# A minibinder on the helical face of RecX

The surface this binder covers is a largely helical face of the regulatory protein RecX from Flavobacteriales. Aromatic side chains run along its middle, with charged and polar ones around them. The binder, 71 residues long, meets it with three helices and an acidic tail. Plausible as they may look, all structures and binding effects here are computed, not measured.

Target sequence: MKNKLSYNELKFKMQYFCSYQERCHYEVLNKINSYNATYDEKESLITELINEDYLNETRFAKSFSRGKFKFKNWGRNRIKLELKRRRLSDINIKLGLSELDEKDYEEKFCNLFQRINNKYKNLNIMIRKKKIFDYLVYRGWEKDKIFKKINELQ

Starting binder: VPEFNLEDVKKLMTPEQFEIFKKKYAEFMRELREQAGSADPLTPQEAKAKGRKFLREIQAALGLFPDDDDD

A model of the two together, with the target as the first chain:
């Protein structure tokens, strides 16, 4: 159990927490709870953070989508799933996914497909197709897109 | 305008860290005041964004509250 902080000390810690990295409401509420804040303190603090623009669900959704696409090679389905798990609204999820440029999306998919196909080049073709499919579906790439590329393999 | 109460902040860090924080905070506030008097003053939204940027710079310089990081 962490030592009790004054409200203003906790506020600074939460301003810092939200500034260090973009945060969603779900994450910040969990962090505030870890400091044994009262219900009233939690309600007041989350409201202040939102009003002062330290906390913004749209900004988070956009940053999350860009980061997971760029650094984790996630497709839209995985990004959407993880944003839903974090309680973001459908509108904010749509805005976050809109940060992904369609040309960049197609290019990353093709490059990723080629890399994984080459990784398994020594496997039987049936086994290789299954490994490629499982890898890409797990990361949220669209099944129709995957099937189209897999069907081009001989 | 993003402002931080120095007495509340002082209690959250070491004296050495606080001297660094104070110096950076003074520079931050001076820059905000200069921008406010310029031909191109900040919107309220831009000022709030600068407050967030200031705290990211503090994180980079001091790494406060490592127990709160979720790696």
């Amino acid at each position: 159990m962490k030592n009790k902080l004054s409200y203003n000390e906790l506020k600074f810690k939460m301003q810092y927490f939200c500034s260090y990295q973009e945060r969603c409401h779900y994450e910040v509420l969990n962090k505030i709870n870890s400091y044994n804040a009262t219900y009233d303190e939690k309600e007041s603090l989350i409201t202040e953070l939102i009003n002062e623009d330290y906390l913004n669900e749209t900004r988070f959704a956009k940053s999350f989508s860009r980061g997971k696409f760029k650094f984790k090679n996630w497709g839209r389905n995985r990004i959407k799933l993880e944003l839903k798990r974090r309680r973001l609204s459908d509108i904010n999820i749509k805005l976050g996914l809109s940060e992904l440029d369609e040309k960049d999306y197609e290019e990353k998919f093709c490059n990723l497909f080629q890399r994984i196909n080459n990784k398994y080049k020594n496997l039987n073709i049936m086994i290789r197709k299954k490994k490629i499919f499982d890898y890409l579906v797990y990361r949220g790439w669209e099944k129709d897109k995957i099937f189209k590329k897999i069907n081009e393999l001989q | 305008v993003p402002e931080f109460n120095l007495e509340d902040v002082k209690k959250l860090m070491t004296p050495e860290q606080f001297e660094i924080f104070k110096k950076k905070y003074a520079e931050f506030m001076r820059e905000l005041r200069e921008q406010a008097g310029s031909a191109d003053p900040l919107t309220p939204q831009e000022a709030k964004a600068k407050g967030r940027k200031f705290l990211r710079e503090i994180q980079a310089a001091l790494g406060l509250f490592p127990d709160d990081d979720d790696d």

Each trial makes one or more replacements in the baseline, meaning the best design so far, and is compared with it.

## Helix 1 and the rim of the site

Is any binding benefit predicted from L12F? The binder's Leu12, in helix 1, rests against the target's Glu9, Phe12 and Lys13. None: the model makes it a serious liability. The variant has no dependable placement on the target, so its contacts cannot be read. A rigid ring may fit less well here than a branched aliphatic chain.

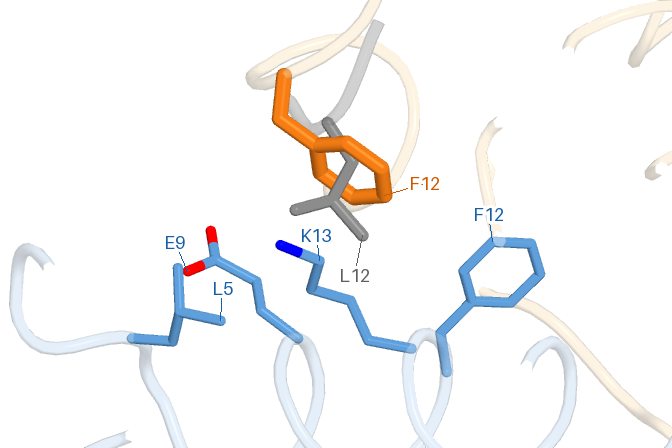
L12F superimposed on the baseline pose near the target's Leu5, Glu9, Phe12 and Lys13, with the old side chain gray, the new one orange and target residues blue. Dashes in these pictures mark polar contacts in a single prediction; some don't hold up in repeat predictions, and the text doesn't count them.

Should we keep or toss N5D? The binder's Asn5, in the loop before helix 1, makes no lasting contact with the target. Either would do, as predicted binding is about the same. The aspartate also stays clear of the target, which probably explains why the added charge matters little. The baseline retains Asn5.

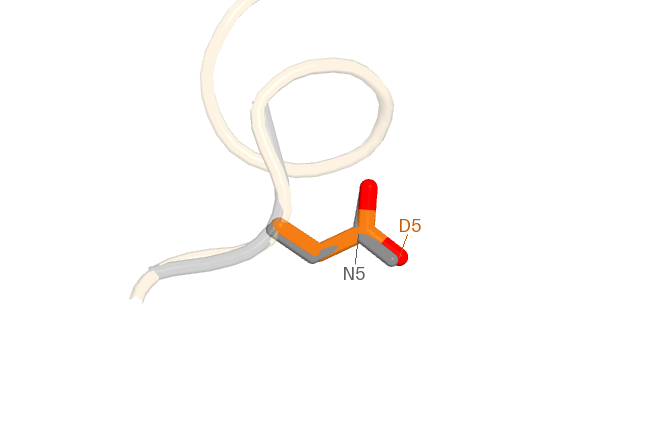
N5D, with no target residue near enough to be drawn.

Does Q45K/D68E make binding tighter, looser or the same? The binder's Gln45, in helix 3, hydrogen-bonds to the target's Asp53. Asp68, in the tail, forms salt bridges with the target's Lys2 and Lys13 and a hydrogen bond with Tyr35. Tighter, by prediction, and the pair enters the baseline.

The new Lys45 only grazes the target's Asp53. Glu68 gives up the target's Lys2 but keeps both the Lys13 bridge and the Tyr35 hydrogen bond, while also lying against Tyr35 and making a backbone hydrogen bond with Lys31. Glutamate's extra methylene may give the acid a more useful reach, though neither replacement is tested alone.

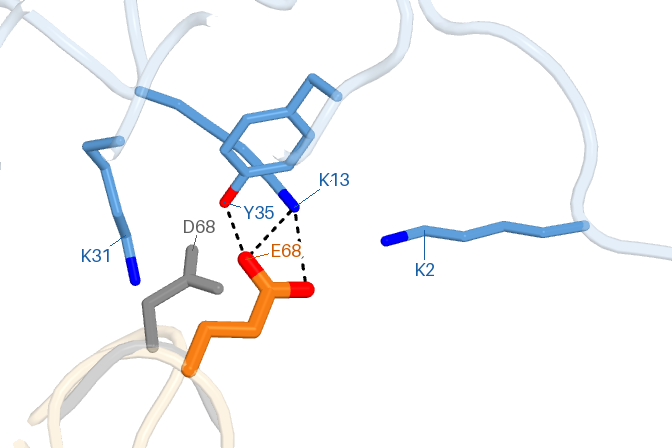
D68E among the target's Lys2, Lys13, Lys31 and Tyr35.

## Around the target's aromatic patch

Is it true that Q59Y/D67G would leave binding unaffected? The binder's Gln59, in helix 3, lies against the target's Tyr16 and Tyr20, while Asp67 in the tail has no regular partner. No, predicted binding drops steeply, and the model finds no convincing arrangement of the complex. The tyrosine may crowd the target's rings, or the glycine may loosen the tail; this trial cannot separate them.

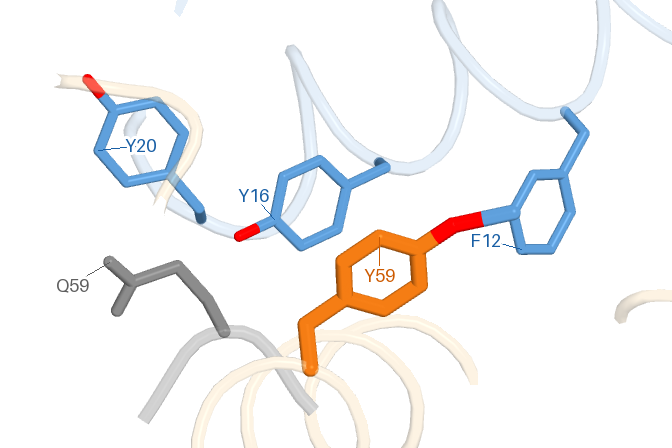
Q59Y beside the target's Phe12, Tyr16 and Tyr20.

Is it gain, loss or no change from K48F/Q59Y? The binder's Lys48, in helix 3, hydrogen-bonds to the backbone of the target's Asn51 and touches Glu52 and Asp53. Gln59 again starts against the target's Tyr16 and Tyr20. A large predicted loss.

Of the lysine's target partners, Phe48 keeps only Glu52. Tyr59 meets the target's Phe12 and Tyr16, leaving Tyr20. The binder shifts, and although its Arg56 and Pro66 find new contacts, Leu64 no longer nestles against the target's Tyr16 and Phe65 loses Phe12. The new ring at 59 may be competing with these neighbours for the same surface.

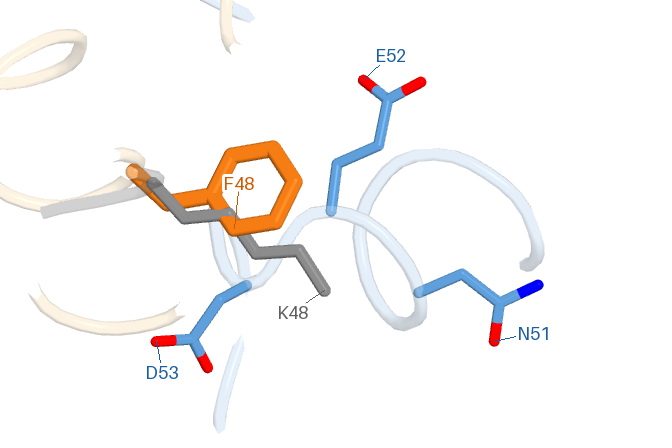
K48F next to the target's Asn51, Glu52 and Asp53.

Would L12V/F65L strengthen the binder's grip? Its Leu12 touches the target's Glu9, Phe12 and Lys13, and its Phe65, in the loop after helix 3, covers Phe12, Lys13 and Tyr16. No, the predicted grip is far weaker, with no reliable binding position. Both replacements shrink side chains that share a patch of the target, so together they may leave it poorly filled.

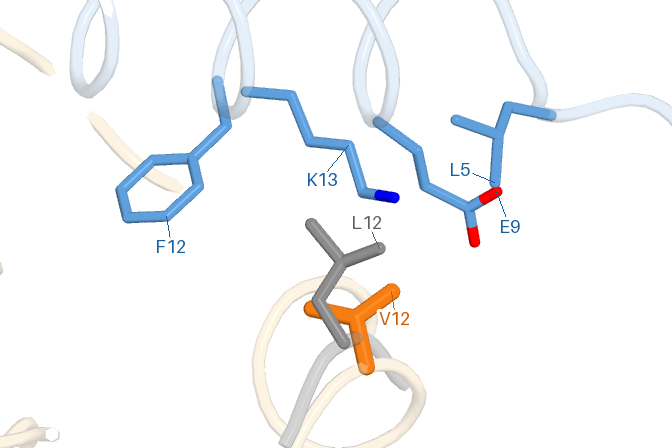
L12V overlaid on the baseline pose, with the target's Leu5, Glu9, Phe12 and Lys13.

Does L12M/Q59F offer any binding benefit? The binder's Leu12 sits by the target's Glu9, Phe12 and Lys13, and Gln59 by its Tyr16 and Tyr20. None; the computed penalty is heavy. Met12 keeps the target's Phe12 and Lys13 but misses Glu9. Phe59 trades the target's Tyr20 for Phe12, and the binder's Leu64 again stops resting on Tyr16. That echoes tyrosine at 59 and suggests a similar disturbance, though the methionine may contribute.

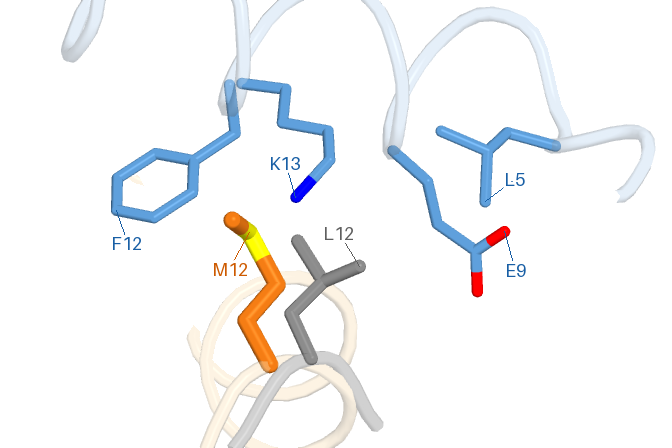
L12M near the target's Leu5, Glu9, Phe12 and Lys13.

Is L12E/K48H one to keep or toss? It replaces the binder leucine beside the target's Glu9, Phe12 and Lys13, and the lysine that reaches the target's Asn51, Glu52 and Asp53. Toss it: predicted binding is much worse, and the placement is too uncertain to read. An acid set against an aromatic ring and near another acid is a plausible cause, but the histidine's share is unknown.

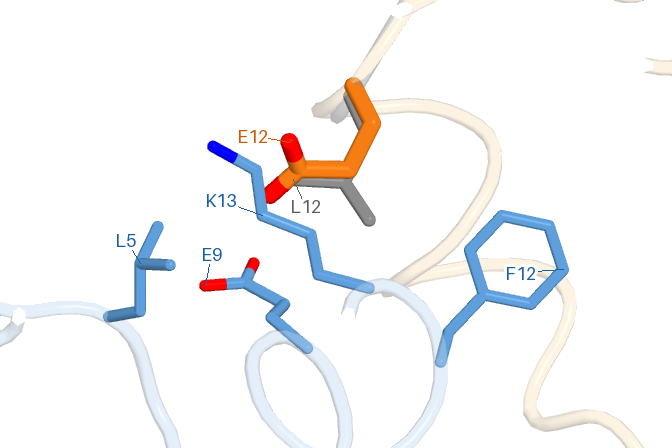
L12E mapped onto the baseline pose by the target's Leu5, Glu9, Phe12 and Lys13.

What is the verdict on Q59Y alone: tighter, looser or the same? The binder's Gln59 spans the target's Tyr16 and Tyr20. Much looser, the prediction says, with no trustworthy structure for the complex. This replacement is thus enough by itself to produce a loss like those of the earlier pairs containing it. Facing aromatic residues does not guarantee that a position suits another ring.

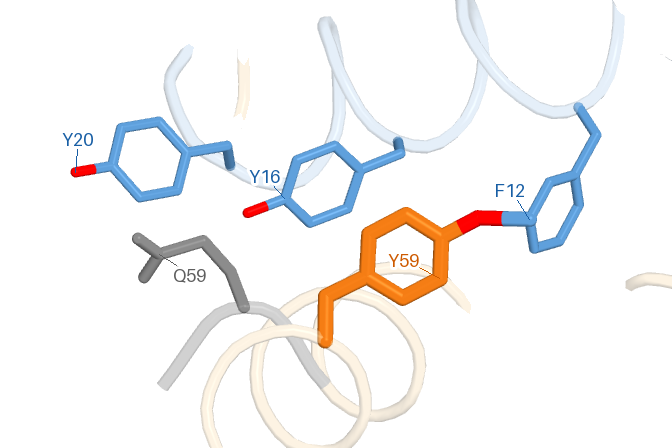
Q59Y with the target's Phe12, Tyr16 and Tyr20.

Is it true that F65L on its own would leave binding unaffected? The binder's Phe65 contacts the target's Phe12, Lys13 and Tyr16. No, modelled binding falls sharply. Leu65 reaches only the target's Tyr16, and further along the tail Glu68 loses its salt bridge to Lys13. Leucine is hydrophobic too, so the broad, flat shape of phenylalanine seems to be what counts, perhaps also by holding the tail in place.

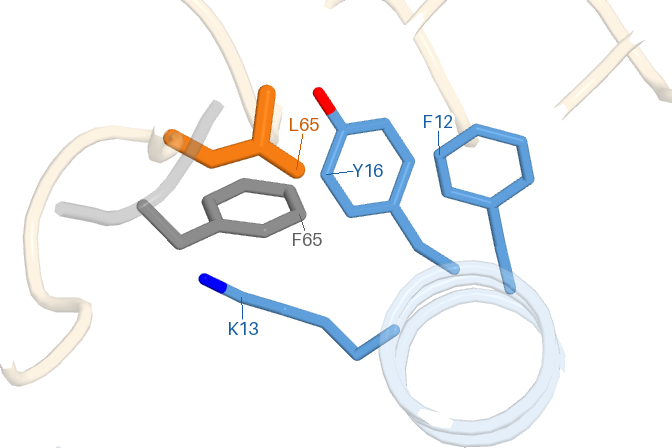
F65L against the target's Phe12, Lys13 and Tyr16.

Does L12E/K45D bring gain, loss or no change? The binder's Leu12 leans on the target's Glu9, Phe12 and Lys13, while Lys45 just brushes Asp53. A severe predicted loss, without a credible docked arrangement. Each new carboxylate would lie near a target acid, Glu9 or Asp53, so repulsion could act at either site.

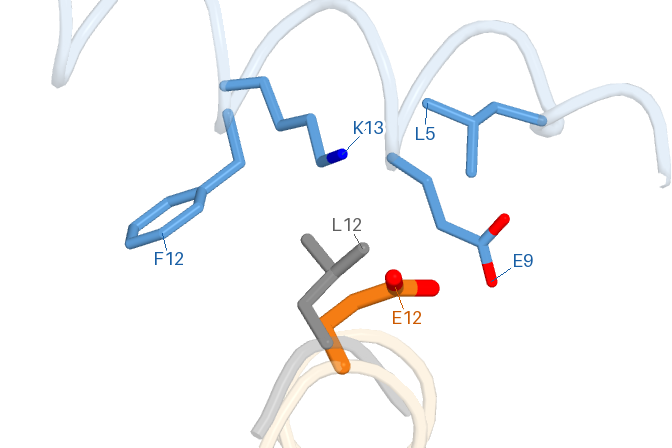
L12E placed on the baseline pose beside the target's Leu5, Glu9, Phe12 and Lys13.

Would K11T/Q59L strengthen the hold on the target? The binder's Lys11, in helix 1, touches the target's Glu9, and Gln59 touches its Tyr16 and Tyr20. No, the computed hold weakens greatly.

Thr11 hydrogen-bonds to the target's Glu9, while Leu59, like the rings before it, contacts Phe12 and Tyr16 and abandons Tyr20. The binder moves, its Leu64 slipping off the target's Tyr16 and its Phe65 leaving Phe12 and reaching Tyr20. Leucine is no aromatic ring, so the shared problem may be that more hydrophobic side chains at 59 are drawn toward the target's Phe12. The threonine's effect is not isolated.

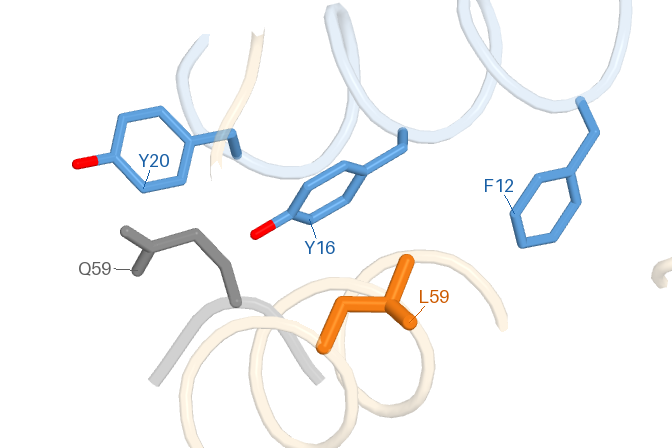
Q59L near the target's Phe12, Tyr16 and Tyr20.

## Helix 3 and the acidic edge

Is there any binding benefit from K48E/R52A? The binder's Lys48 contacts the target's Asn51, Glu52 and Asp53. Its Arg52 forms a salt bridge with the target's Asp53, hydrogen-bonds to that residue's backbone, and lies against Tyr54 and the like-charged Arg59. None: it is a major predicted liability, and the binder's position becomes uncertain. Alanine cannot form the bridge and glutamate would face target acids, so the pair probably spoils the charge match along this edge.

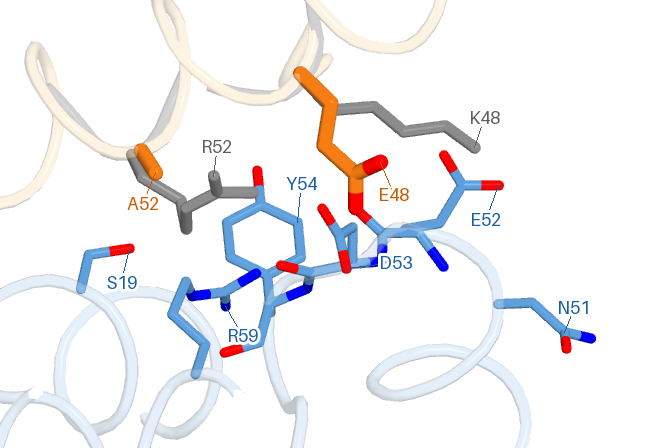
K48E/R52A superimposed on the baseline pose, with the target's Ser19, Asn51, Glu52, Asp53, Tyr54 and Arg59.

Do we keep or toss K48F by itself? The binder's Lys48 has its hydrogen bond to the target's Asn51 backbone and its contacts with Glu52 and Asp53. Either, since predicted binding hardly changes; the baseline stays with lysine. Phe48 touches only the target's Glu52, so the lysine's charge and hydrogen bond appear dispensable. This also points to Q59Y as the source of the loss in K48F/Q59Y.

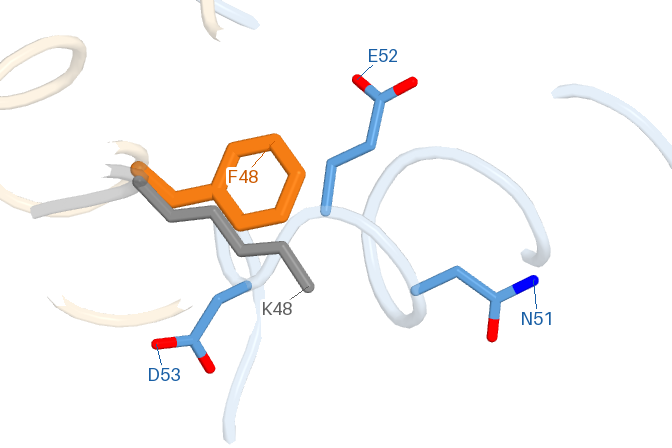
K48F beside the target's Asn51, Glu52 and Asp53.

## From helix 1 across to the tail

Is binding tighter, looser or the same with D8A? The binder's Asp8, in helix 1, touches the target's Asn8. Tighter, according to the model, and D8A joins the baseline.

Ala8 contacts both Asn8 and Glu9 of the target. Nearby, the binder's Phe4 reaches the target's Gln15 and its Asn5 meets Asn8, while in the tail Asp69 loses touch with the target's Tyr20. Removing a negative charge near the target's Glu9 may let this end settle closer, and alanine also favors a helix more than aspartate does.

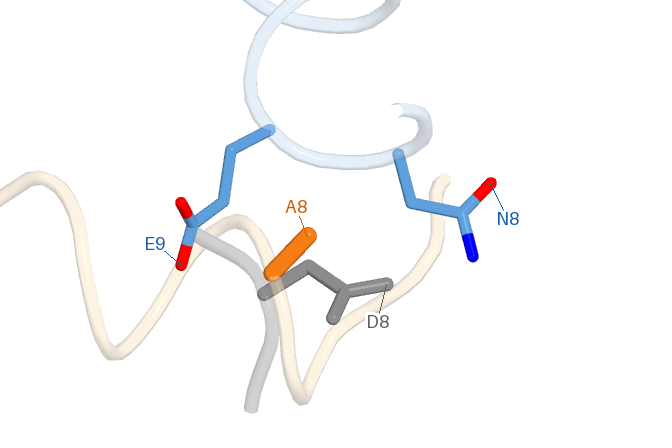
D8A next to the target's Asn8 and Glu9.

Is it true that Q59Y would leave binding unaffected now that Ala8 is present? The binder's Gln59 still lies against the target's Tyr16 and Tyr20. No, predicted binding drops, though by less than before. Tyr59 again swaps the target's Tyr20 for Phe12, and the binder's Leu64 loses both its backbone hydrogen bond and its side-on contact with Tyr16. New contacts from the binder's Arg52 and Arg56 to the target's Ser19 apparently do not compensate.

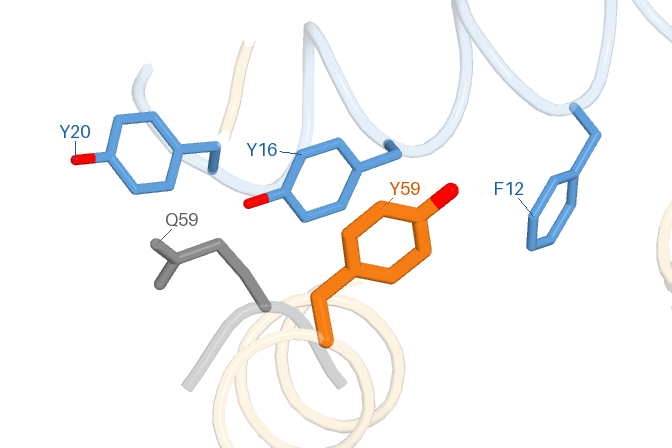
Q59Y among the target's Phe12, Tyr16 and Tyr20.

Is it gain, loss or no change from L12F in this baseline? The binder's Leu12 keeps its place by the target's Glu9, Phe12 and Lys13. A predicted loss, milder than in the first trial. The new ring retains all those partners and adds the target's Leu5, while the binder's Lys11 gains a salt bridge to Glu9. These contacts do not explain the decline; a strained fit is one possibility.

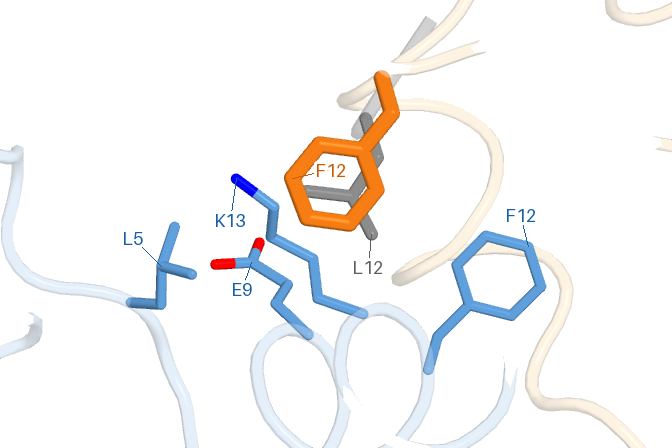
L12F with the target's Leu5, Glu9, Phe12 and Lys13.

Would F65L/D70P strengthen the grip? The binder's Phe65 covers the target's Phe12, Lys13 and Tyr16, and Asp70, near the tail's tip, skims Arg23. No, the predicted grip weakens drastically. The binder repositions, with Leu65 touching the target's Tyr20 instead and Pro70 finding no stable partner. Glu68 loses its salt bridge to the target's Lys13 and its hydrogen bond to Tyr35. This fits the idea that Phe65 anchors the tail, although proline may add to the effect.

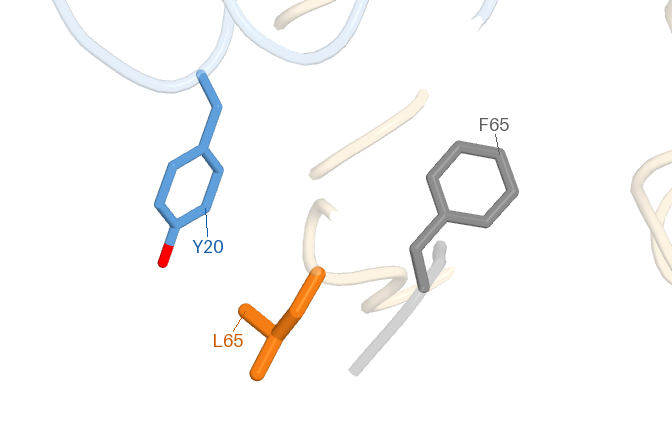
F65L near the target's Tyr20, with the old binder superimposed on the new pose.

Does any binding benefit come from A36E/F65L? The binder's Ala36, in helix 2, has no persistent target contact, whereas Phe65 rests on the target's Phe12, Lys13 and Tyr16. None; the predicted cost is large, and no bound arrangement can be trusted. Since F65L is costly alone, it probably accounts for this, leaving the effect of A36E unknown.

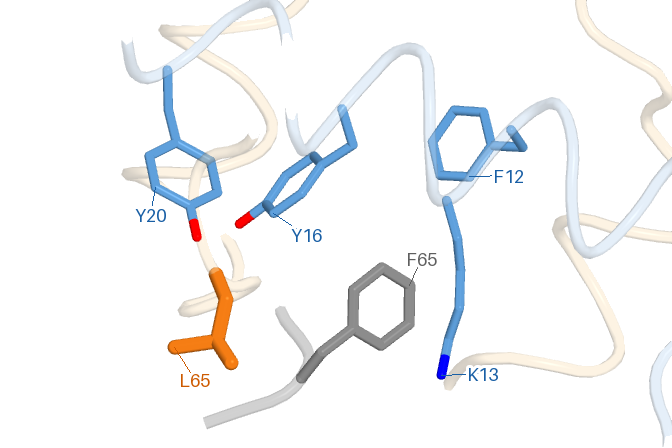
F65L overlaid on the baseline pose by the target's Phe12, Lys13, Tyr16 and Tyr20.

## What this surface wants

The best design overall carries D8A/Q45K/D68E. It is predicted to bind better than the starting binder, and its interface is modelled with confidence.

Final binder: VPEFNLEAVKKLMTPEQFEIFKKKYAEFMRELREQAGSADPLTPKEAKAKGRKFLREIQAALGLFPDEDDD

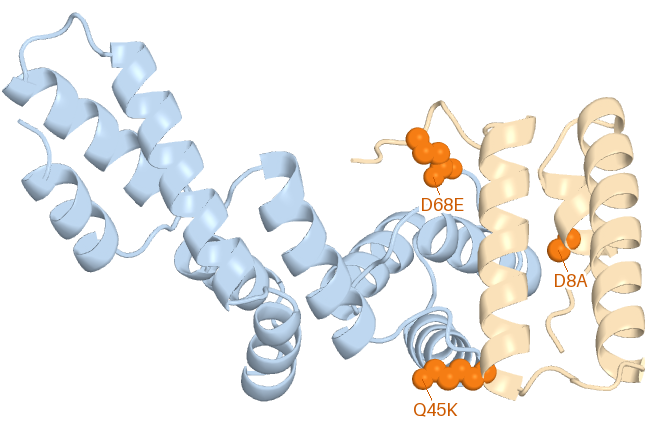
The final complex, with the target pale blue, the binder pale orange and the side chains that differ from the start as orange spheres.

The predictions favor well-fitted cover for the target's Phe12, Lys13 and Tyr16. On the binder, that means leucine at 12, phenylalanine at 65 and glutamine at 59, which reaches the target's Tyr20 and leaves Leu64 bonded to Tyr16. The binder's Phe4, Val9, Phe21 and Leu55 also surround the target's Phe12, though none is varied here.

At the rim, the predictions favor a small, neutral residue at binder position 8. Glutamate at 68, facing the target's Lys13 and Tyr35, is favored together with lysine at 45. The binder's Arg52 looks worth keeping for its bridge to the target's Asp53, although it is never replaced alone. Position 48 tolerates phenylalanine, and position 5 aspartate.

The clearest things to avoid, by prediction, are phenylalanine at binder position 12, tyrosine at 59 and leucine at 65. Paired replacements also caution against other hydrophobic residues at 59, other substitutes for Leu12, and new acids facing the target's Glu9, Glu52 or Asp53.